Target, a DUF2218 domain-containing protein from Actinomycetes: MSDERSSTASVSTTSPERYAKQLAAHLGRRAQVRQIDGDTEITFDEGACLLQPGDNVLHLRASSRDEDGLAIVKDVVGRHLERFGQRHELRVDWHDE

Starting antibody Fv: VH: DVQLQESGPSLVKPSQTLSLTCSVTGDTILVKSLSWIRKFPGNRLEYMGYVSKFGNADYNPSLKSRISITRDTSKNQYYLDLNSVTTEDTATYYCANHLLRYWGQGTLVTVSA VL: DIVLTQSPATLSVTPGNSVSLSCRASQSVSNLFHWYQQKSHESPRLLIKFISELLSGIPSRFSGSGSGTDFTLSINSVETEDFGMYFCQQFLDFPTTFGGGTKLEIK

A model of the two together, with the target as the first chain:
Amino acid sequence: MSDERSSTASVSTTSPERYAKQLAAHLGRRAQVRQIDGDTEITFDEGACLLQPGDNVLHLRASSRDEDGLAIVKDVVGRHLERFGQRHELRVDWHDE
Amino acid sequence: DVQLQESGPSLVKPSQTLSLTCSVTGDTILVKSLSWIRKFPGNRLEYMGYVSKFGNADYNPSLKSRISITRDTSKNQYYLDLNSVTTEDTATYYCANHLLRYWGQGTLVTVSA
Amino acid sequence: DIVLTQSPATLSVTPGNSVSLSCRASQSVSNLFHWYQQKSHESPRLLIKFISELLSGIPSRFSGSGSGTDFTLSINSVETEDFGMYFCQQFLDFPTTFGGGTKLEIK
Repeated sequence: MSDERSSTASVSTTSPERYAKQLAAHLGRRAQVRQIDGDTEITFDEGACLLQPGDNVLHLRASSRDEDGLAIVKDVVGRHLERFGQRHELRVDWHDE
Repeated sequence: DVQLQESGPSLVKPSQTLSLTCSVTGDTILVKSLSWIRKFPGNRLEYMGYVSKFGNADYNPSLKSRISITRDTSKNQYYLDLNSVTTEDTATYYCANHLLRYWGQGTLVTVSA
Repeated sequence: DIVLTQSPATLSVTPGNSVSLSCRASQSVSNLFHWYQQKSHESPRLLIKFISELLSGIPSRFSGSGSGTDFTLSINSVETEDFGMYFCQQFLDFPTTFGGGTKLEIK
């Protein structure tokens, strides 16, 4: 079994696909972006984040092989999403697993 | 332990290309993605860019049209090319791992006619 | 780019006294904020990661604090080996940026 660490967040929004696309476009300059059955996977040097649009929600799963990498992925993805959704007061609350 | 060492010319003429090599030895698994940083006279630090463990590179927009960062993974070597230099490119050049935890000792490059 | 403004530019201190160095960011940088030390003729050395986490081997007289846009590096009872330059860094936005530095020097 891989020794990966993960954290999840569920972000309430009426525009989950738009924010996933916006995150992918912005972060894709510094990371690899893959589309997986309507989901988006963003892979950084430090780890990865899966973006899963749902019904009025965007689900995020961050993962990394170490705690520092996980912290970086969570903050880079989460803070950029909050910045994009600032006018709608989006909050990203991570739950470590 | 991992060691990073910059090498290359200490003097470059204006309009030429500055070419540096970063050699990584020891525990090389600690350095898969590599960054270049420079320190100007007056102690200002500027992040120049990196090459990722995937082989992708990204650069500070201030340098974007002049800079290239590449690697040879079989040699554990990373390269910086900075084109069309001016005296404003005089600085101490460092390589470091992407998270800037492990640094080389730095090499001073002077750009002078 | 996120601008980091360090103050003061120079801080003169007698060994044994305590000091605080300030870094202010032009926008929030989350926890992706770090402190480096650079002594004469050396490369930068990571002291504190993620605002307040001391790296292994860093003396406990160093501490970091702050949030949002305002950050502080504190040195309790400065020792002679502490003199040199101190830089803050943000790693949230690309390109990563550094503060202009604070020179800690003997009074």

The site combined helical residues (G28 to R30, D68, I72, D75, V76, R79, H80, R83), strand residues (Q32, T43, F44) and loop residues (A31, D45, E46). We will call antibody residues heavy or light, numbered sequentially along each chain; all others belong to the target. Every structure and binding change here was computed, not observed.

## Step 1

We looked first at heavy H98A with light S30E, and predicted binding fell sharply. Heavy H98, in CDR-H3, had touched D45 and hydrogen-bonded to E46, while light S30, in CDR-L1, had bonded to D75. The variant could not be placed reliably. Alanine cannot make histidine's bond, and glutamate may have repelled D75.

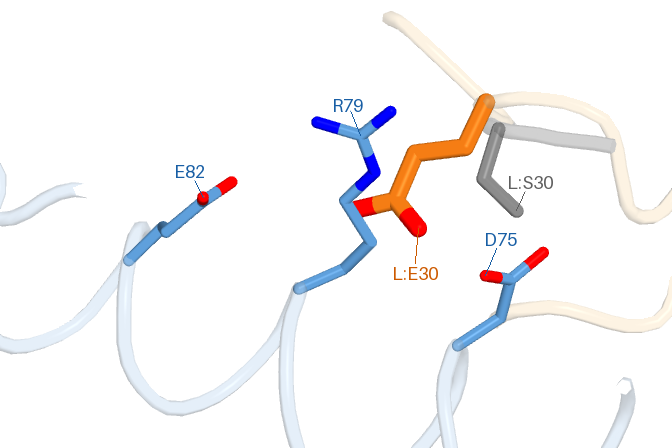
Light S30E overlaid on the earlier pose near D75, R79 and E82, with the old side chain gray, the new orange and the target blue. These views use one predicted model apiece and draw its polar contacts as dashes; a bond that most other predictions lack is treated as absent in the text.

## Step 2

Introducing light L32E/K49N greatly decreased predicted affinity, leaving the pose uncertain. Light L32 had rested against I72 and D75, and light K49, in the framework, had formed a salt bridge with D68. Adding an acid and removing a base probably suited this acidic stretch poorly.

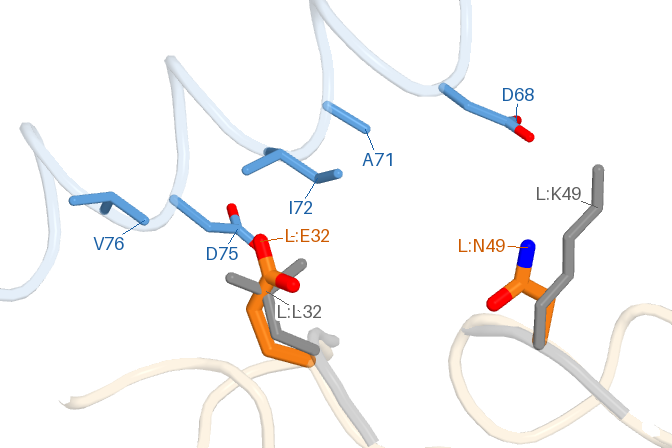
Light L32E/K49N overlaid on the earlier pose near D68, I72 and D75.

## Step 3

The bottom line on heavy S52R with light S30I/D93S was much poorer predicted binding, with no dependable pose. Heavy S52, in CDR-H2, had only grazed D45. The light mutations removed groups that had bonded to D75, H80 and R83, a plausible cost.

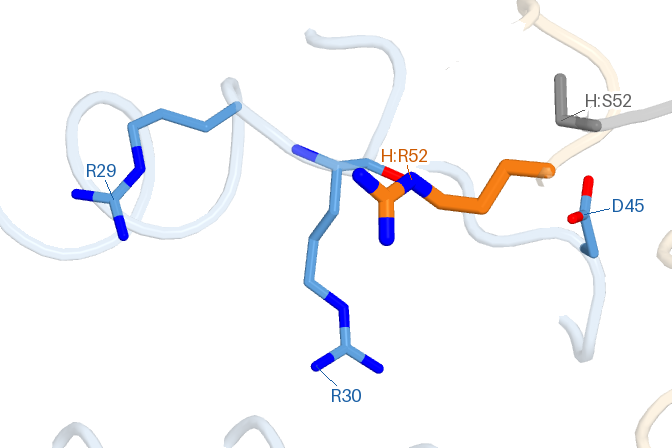
Heavy S52R with R29, R30 and D45.

## Step 4

Light L32I/F50I fell far below the running best in predicted binding and gave no trustworthy structure. Both original residues had touched I72, with light F50, in CDR-L2, also covering D68 and A71. Isoleucine kept them hydrophobic, so shape may have mattered.

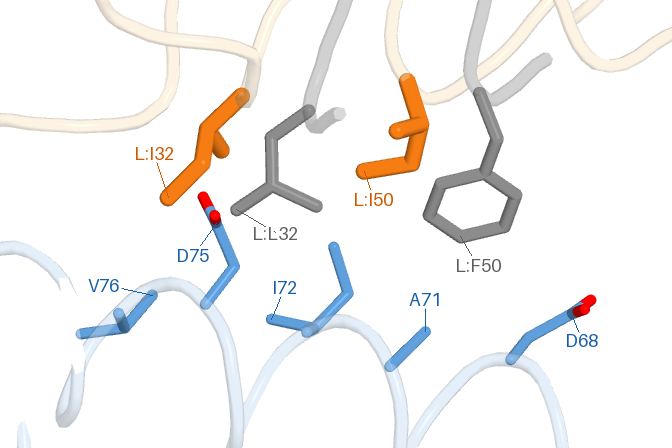
Light L32I/F50I with D68, A71, I72 and D75.

## Step 5

For heavy S33Y with light K49R, predicted affinity was badly compromised and the pose unresolved. Heavy S33, in CDR-H1, had hydrogen-bonded to D45, where tyrosine may have been too bulky. Arginine preserved the charge facing D68, but was never tested alone.

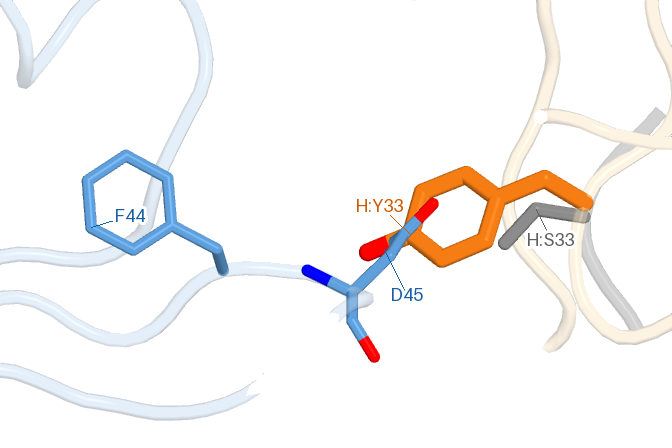
Heavy S33Y overlaid on the earlier pose near F44 and D45.

## Step 6

The computed verdict on heavy S52D/F54S was strongly detrimental, with no settled pose. Heavy F54 had lain against Q32 and T43. Serine gave up that broad surface, while the new aspartate may have repelled D45.

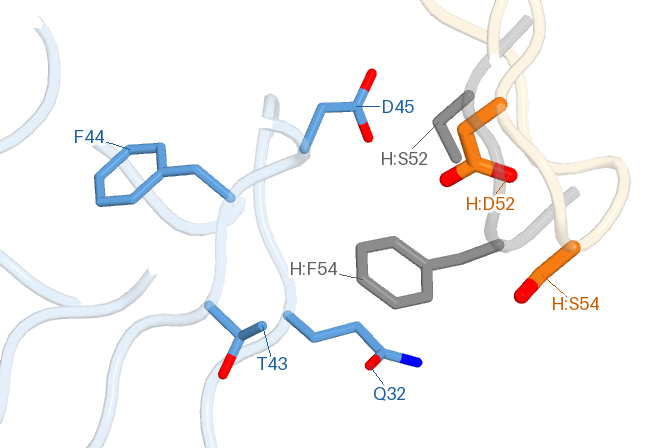
Heavy S52D/F54S overlaid on the earlier pose near Q32, T43 and D45.

## Step 7

We next looked at heavy F54Y with light F50K, which greatly reduced predicted binding and left the placement doubtful. Tyrosine kept the ring facing T43. Lysine might have complemented D68, but it replaced an aromatic face against A71 and I72, perhaps the larger loss.

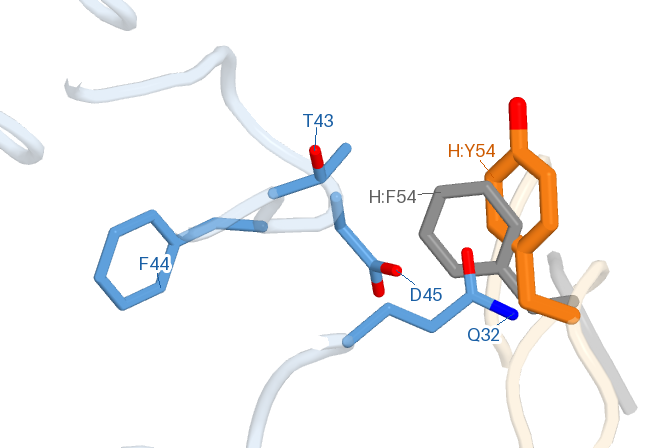
Heavy F54Y overlaid on the earlier pose near Q32, T43 and F44.

## Step 8

Introducing heavy S52N with light L32A lowered predicted affinity steeply, and no credible complex emerged. Alanine probably could not fill leucine's place against I72 and D75. The effect of asparagine near D45 could not be separated out.

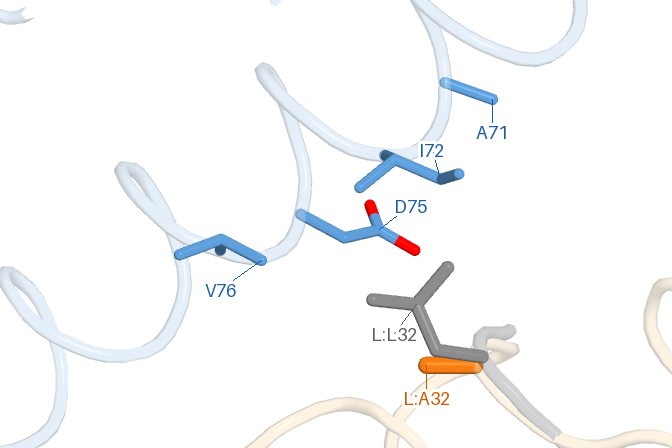
Light L32A overlaid on the earlier pose near I72, D75 and V76.

## Step 9

For heavy S33A with light N31K, the bottom line was greatly improved predicted binding, and this became the running best. Heavy A33 nestled against D45 in place of serine's hydrogen bond, and the heavy K53 backbone gained a bond to D45. Light K31 only brushed D75, losing the earlier backbone bond, and light D93 lost its bond to H80. A positive charge near D75 may have helped, but the contacts hardly explained so large a gain.

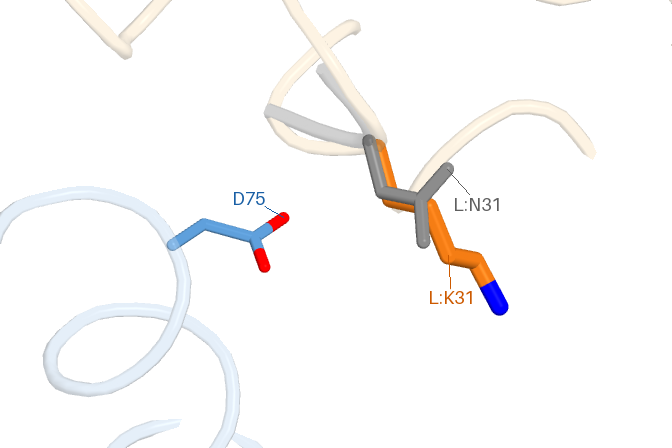
Light N31K with D75.

## Step 10

Heavy F54W with light L92T outperformed the running best in predicted binding and was carried forward. The larger ring kept Q32, T43 and F44 and also reached D45. Light T92, in CDR-L3, stayed against R79 and added a backbone bond to it. Either might have offset the losses, which included the salt bridge from light D93 to R83.

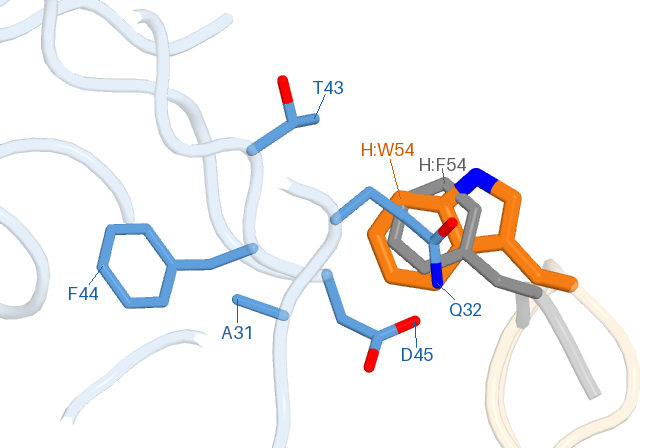
Heavy F54W with Q32, T43, F44 and D45.

## Step 11

With heavy Y50F/D58Y and light T92L, predicted affinity improved, giving a new running best. Heavy Y58 traded a salt bridge with R30 for contact along R29, R30 and A31, plus a hydrogen bond to the Q32 backbone. The restored light L92 spanned V76, R79 and H80 and bonded to R30 through its backbone. Heavy 50 skimmed R30 and D45 both before and after. Broader packing seemed the likeliest benefit, though no mutation was isolated.

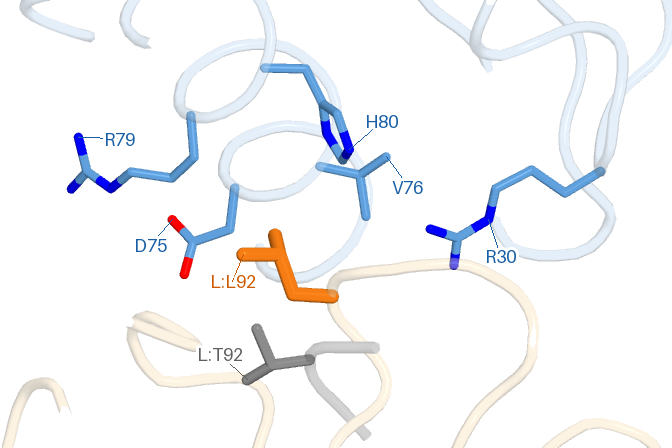
Light T92L with R30, V76, R79 and H80.

## Step 12

The predicted verdict on heavy A33R with light D93S was highly detrimental, and the pose became uncertain. Arginine offered D45 an opposite charge but, like tyrosine earlier, may not have fitted. Serine removed the acid that had again been engaging H80 and R83.

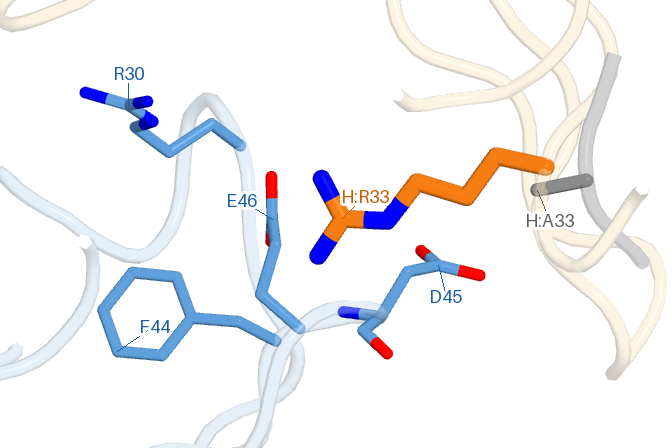
Heavy A33R overlaid on the earlier pose near R30, D45 and E46.

## Step 13

We then looked at heavy N56Y with light F91Y/L92G, and predicted binding was reduced. Heavy Y56 leaned on Q32 instead of hydrogen-bonding to it, and light Y91 gained a bond to E46. Light G92 kept its backbone bond to R30 but gave up V76, R79 and H80, which may have outweighed the gains.

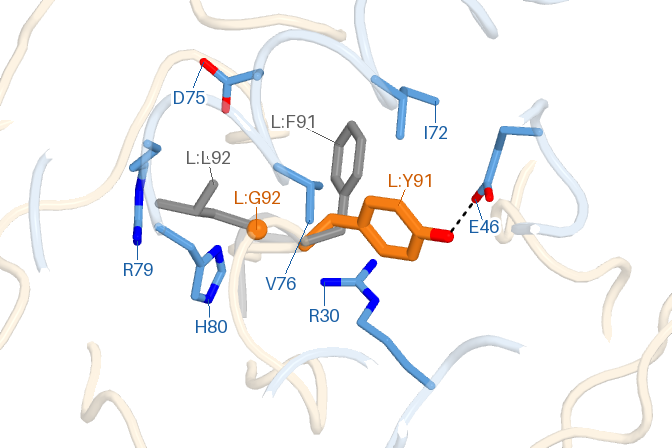
Light F91Y/L92G with R30, E46, V76, R79 and H80.

## Step 14

Introducing heavy Y58F with light F91L/L92K cut predicted affinity sharply. Heavy F58 kept its packing but, lacking the hydroxyl, lost the bond to Q32. Light L91 preserved the contacts with R30 and I72. Light K92 left V76 and R79 and brought a positive charge near R83, perhaps explaining why light D93 lost its salt bridge.

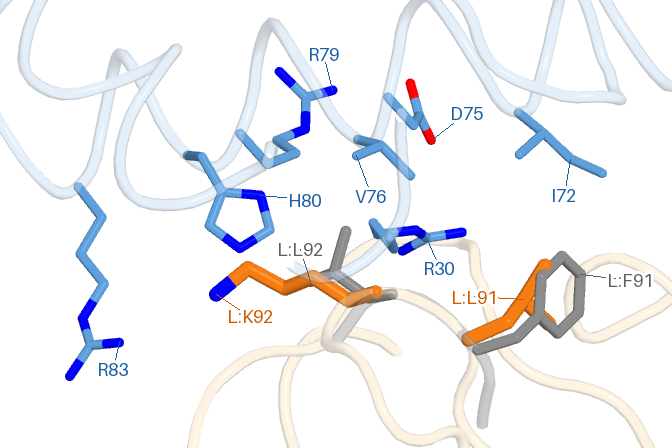
Light F91L/L92K with R30, I72, H80 and R83.

## Step 15

The bottom line on light S30F/L32F was far poorer predicted binding. Light F30 still touched R79 but lost serine's hydrogen bonds to D75 and R79. Light F32 shifted from I72 to V76, and light K49 and F50 lost their hold on D68, suggesting that the added bulk displaced the chain.

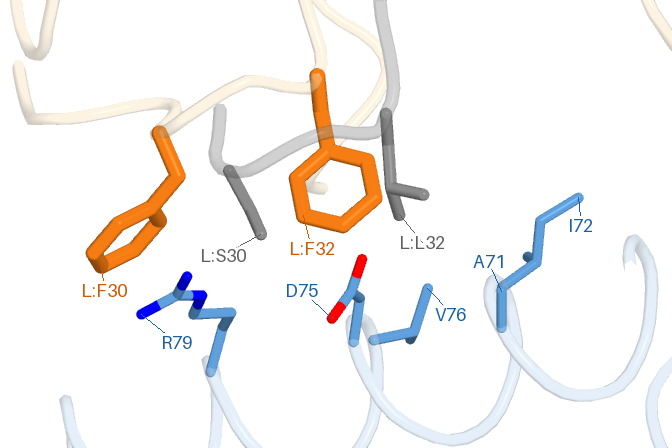
Light S30F/L32F with I72, D75, V76 and R79.

## Step 16

Heavy H98N with light D93G greatly underperformed the running best in predicted binding, without a convincing pose. Asparagine, although polar, may not have reproduced histidine's fit against D45 and E46. Glycine had no side chain to offer H80 or R83.

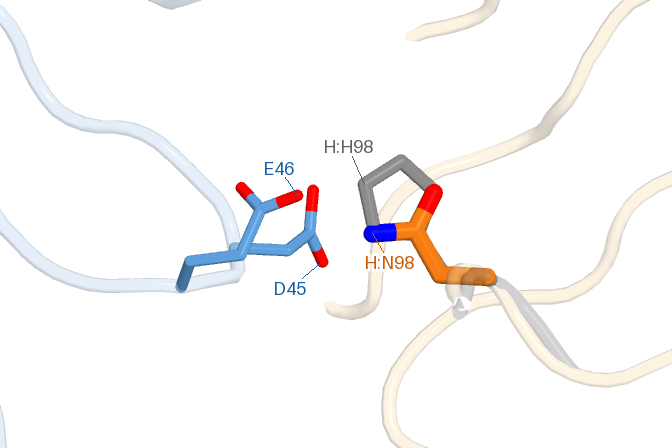
Heavy H98N overlaid on the earlier pose near D45 and E46.

## Step 17

For light L92V/F94S, predicted affinity was severely compromised. The shorter light V92 scarcely reached R79 and lost R30, V76 and H80. Light F94 had lain against R30 and made a backbone bond to R29, whereas serine held no lasting contact. Both losses probably loosened CDR-L3.

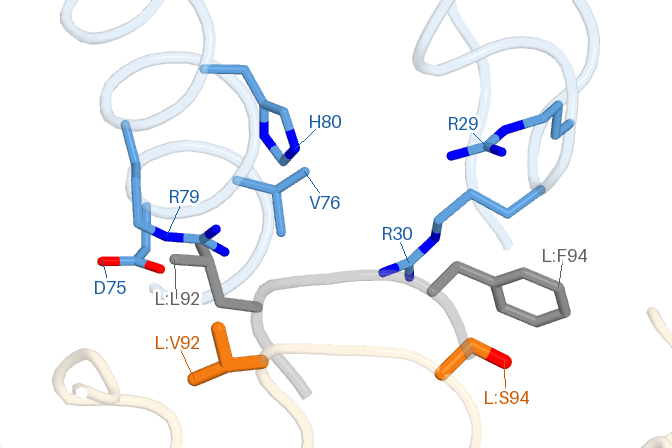
Light L92V/F94S with R29, R30, V76, R79 and H80.

## Step 18

The computed verdict on heavy Y58S with light S30P/F94L was strongly detrimental. Heavy S58 bonded to the R29 backbone but gave up tyrosine's broad contact. Light P30 touched D75 and R79 without hydrogen bonds, and light L94 kept R30 but lost the bond to R29. Small gains elsewhere apparently did not compensate.

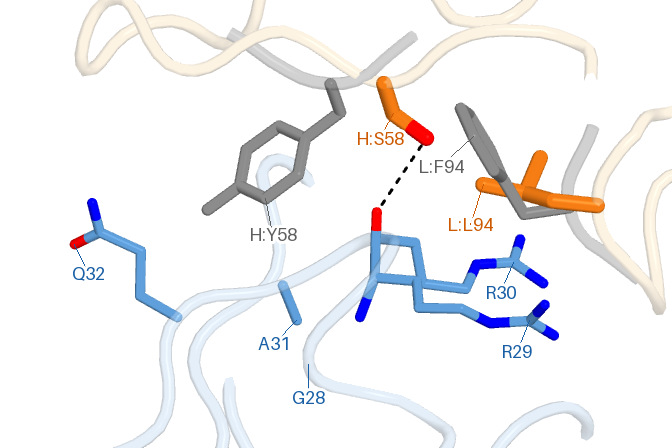
Heavy Y58S and light F94L with R29, R30, A31 and Q32.

## What the target wanted

The best design came from step 11, carrying heavy S33A/Y50F/F54W/D58Y and light N31K. It had a confidently modelled interface and far better predicted binding than the start.

Its sequence was: VH: DVQLQESGPSLVKPSQTLSLTCSVTGDTILVKALSWIRKFPGNRLEYMGFVSKWGNAYYNPSLKSRISITRDTSKNQYYLDLNSVTTEDTATYYCANHLLRYWGQGTLVTVSA VL: DIVLTQSPATLSVTPGNSVSLSCRASQSVSKLFHWYQQKSHESPRLLIKFISELLSGIPSRFSGSGSGTDFTLSINSVETEDFGMYFCQQFLDFPTTFGGGTKLEIK

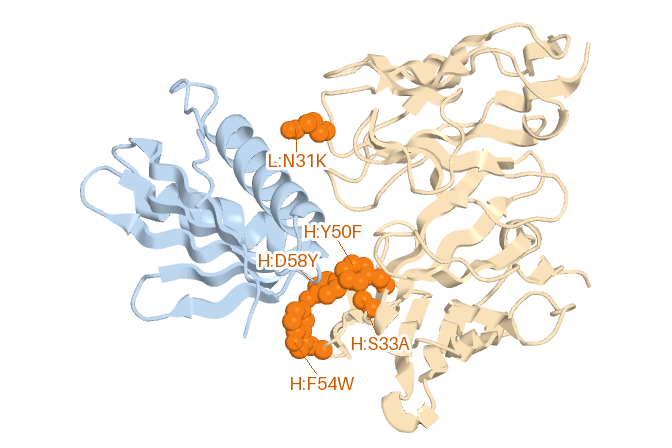
The final complex, with the target pale blue, the binder pale orange and side chains differing from the start as orange spheres.

Because mutations always came in groups, preferences at single positions remained inferences. On the heavy chain, the predictions favored a small residue at 33 against D45, tryptophan at 54 across T43 to D45, tyrosine at 58 along R29 to Q32, and histidine at 98 bonding to E46.

On the light chain, they favored serine at 30 for D75 and R79, leucine at 32 and phenylalanine at 50 against I72, and lysines at 31 and 49 near D75 and D68. In CDR-L3, they favored leucine at 92 across V76, R79 and H80, although threonine also appeared in an improved design, with aspartate at 93 for H80 and R83 and phenylalanine at 94 against R30.

The predictions argued against bulk at heavy 33, acids near D45 or D75, a positive charge beside R83, and shrinking the side chains that covered R30 and I72. Even swapping one hydrophobic residue for another often accompanied a loss, suggesting that this target wanted the right shape as well as the right chemistry.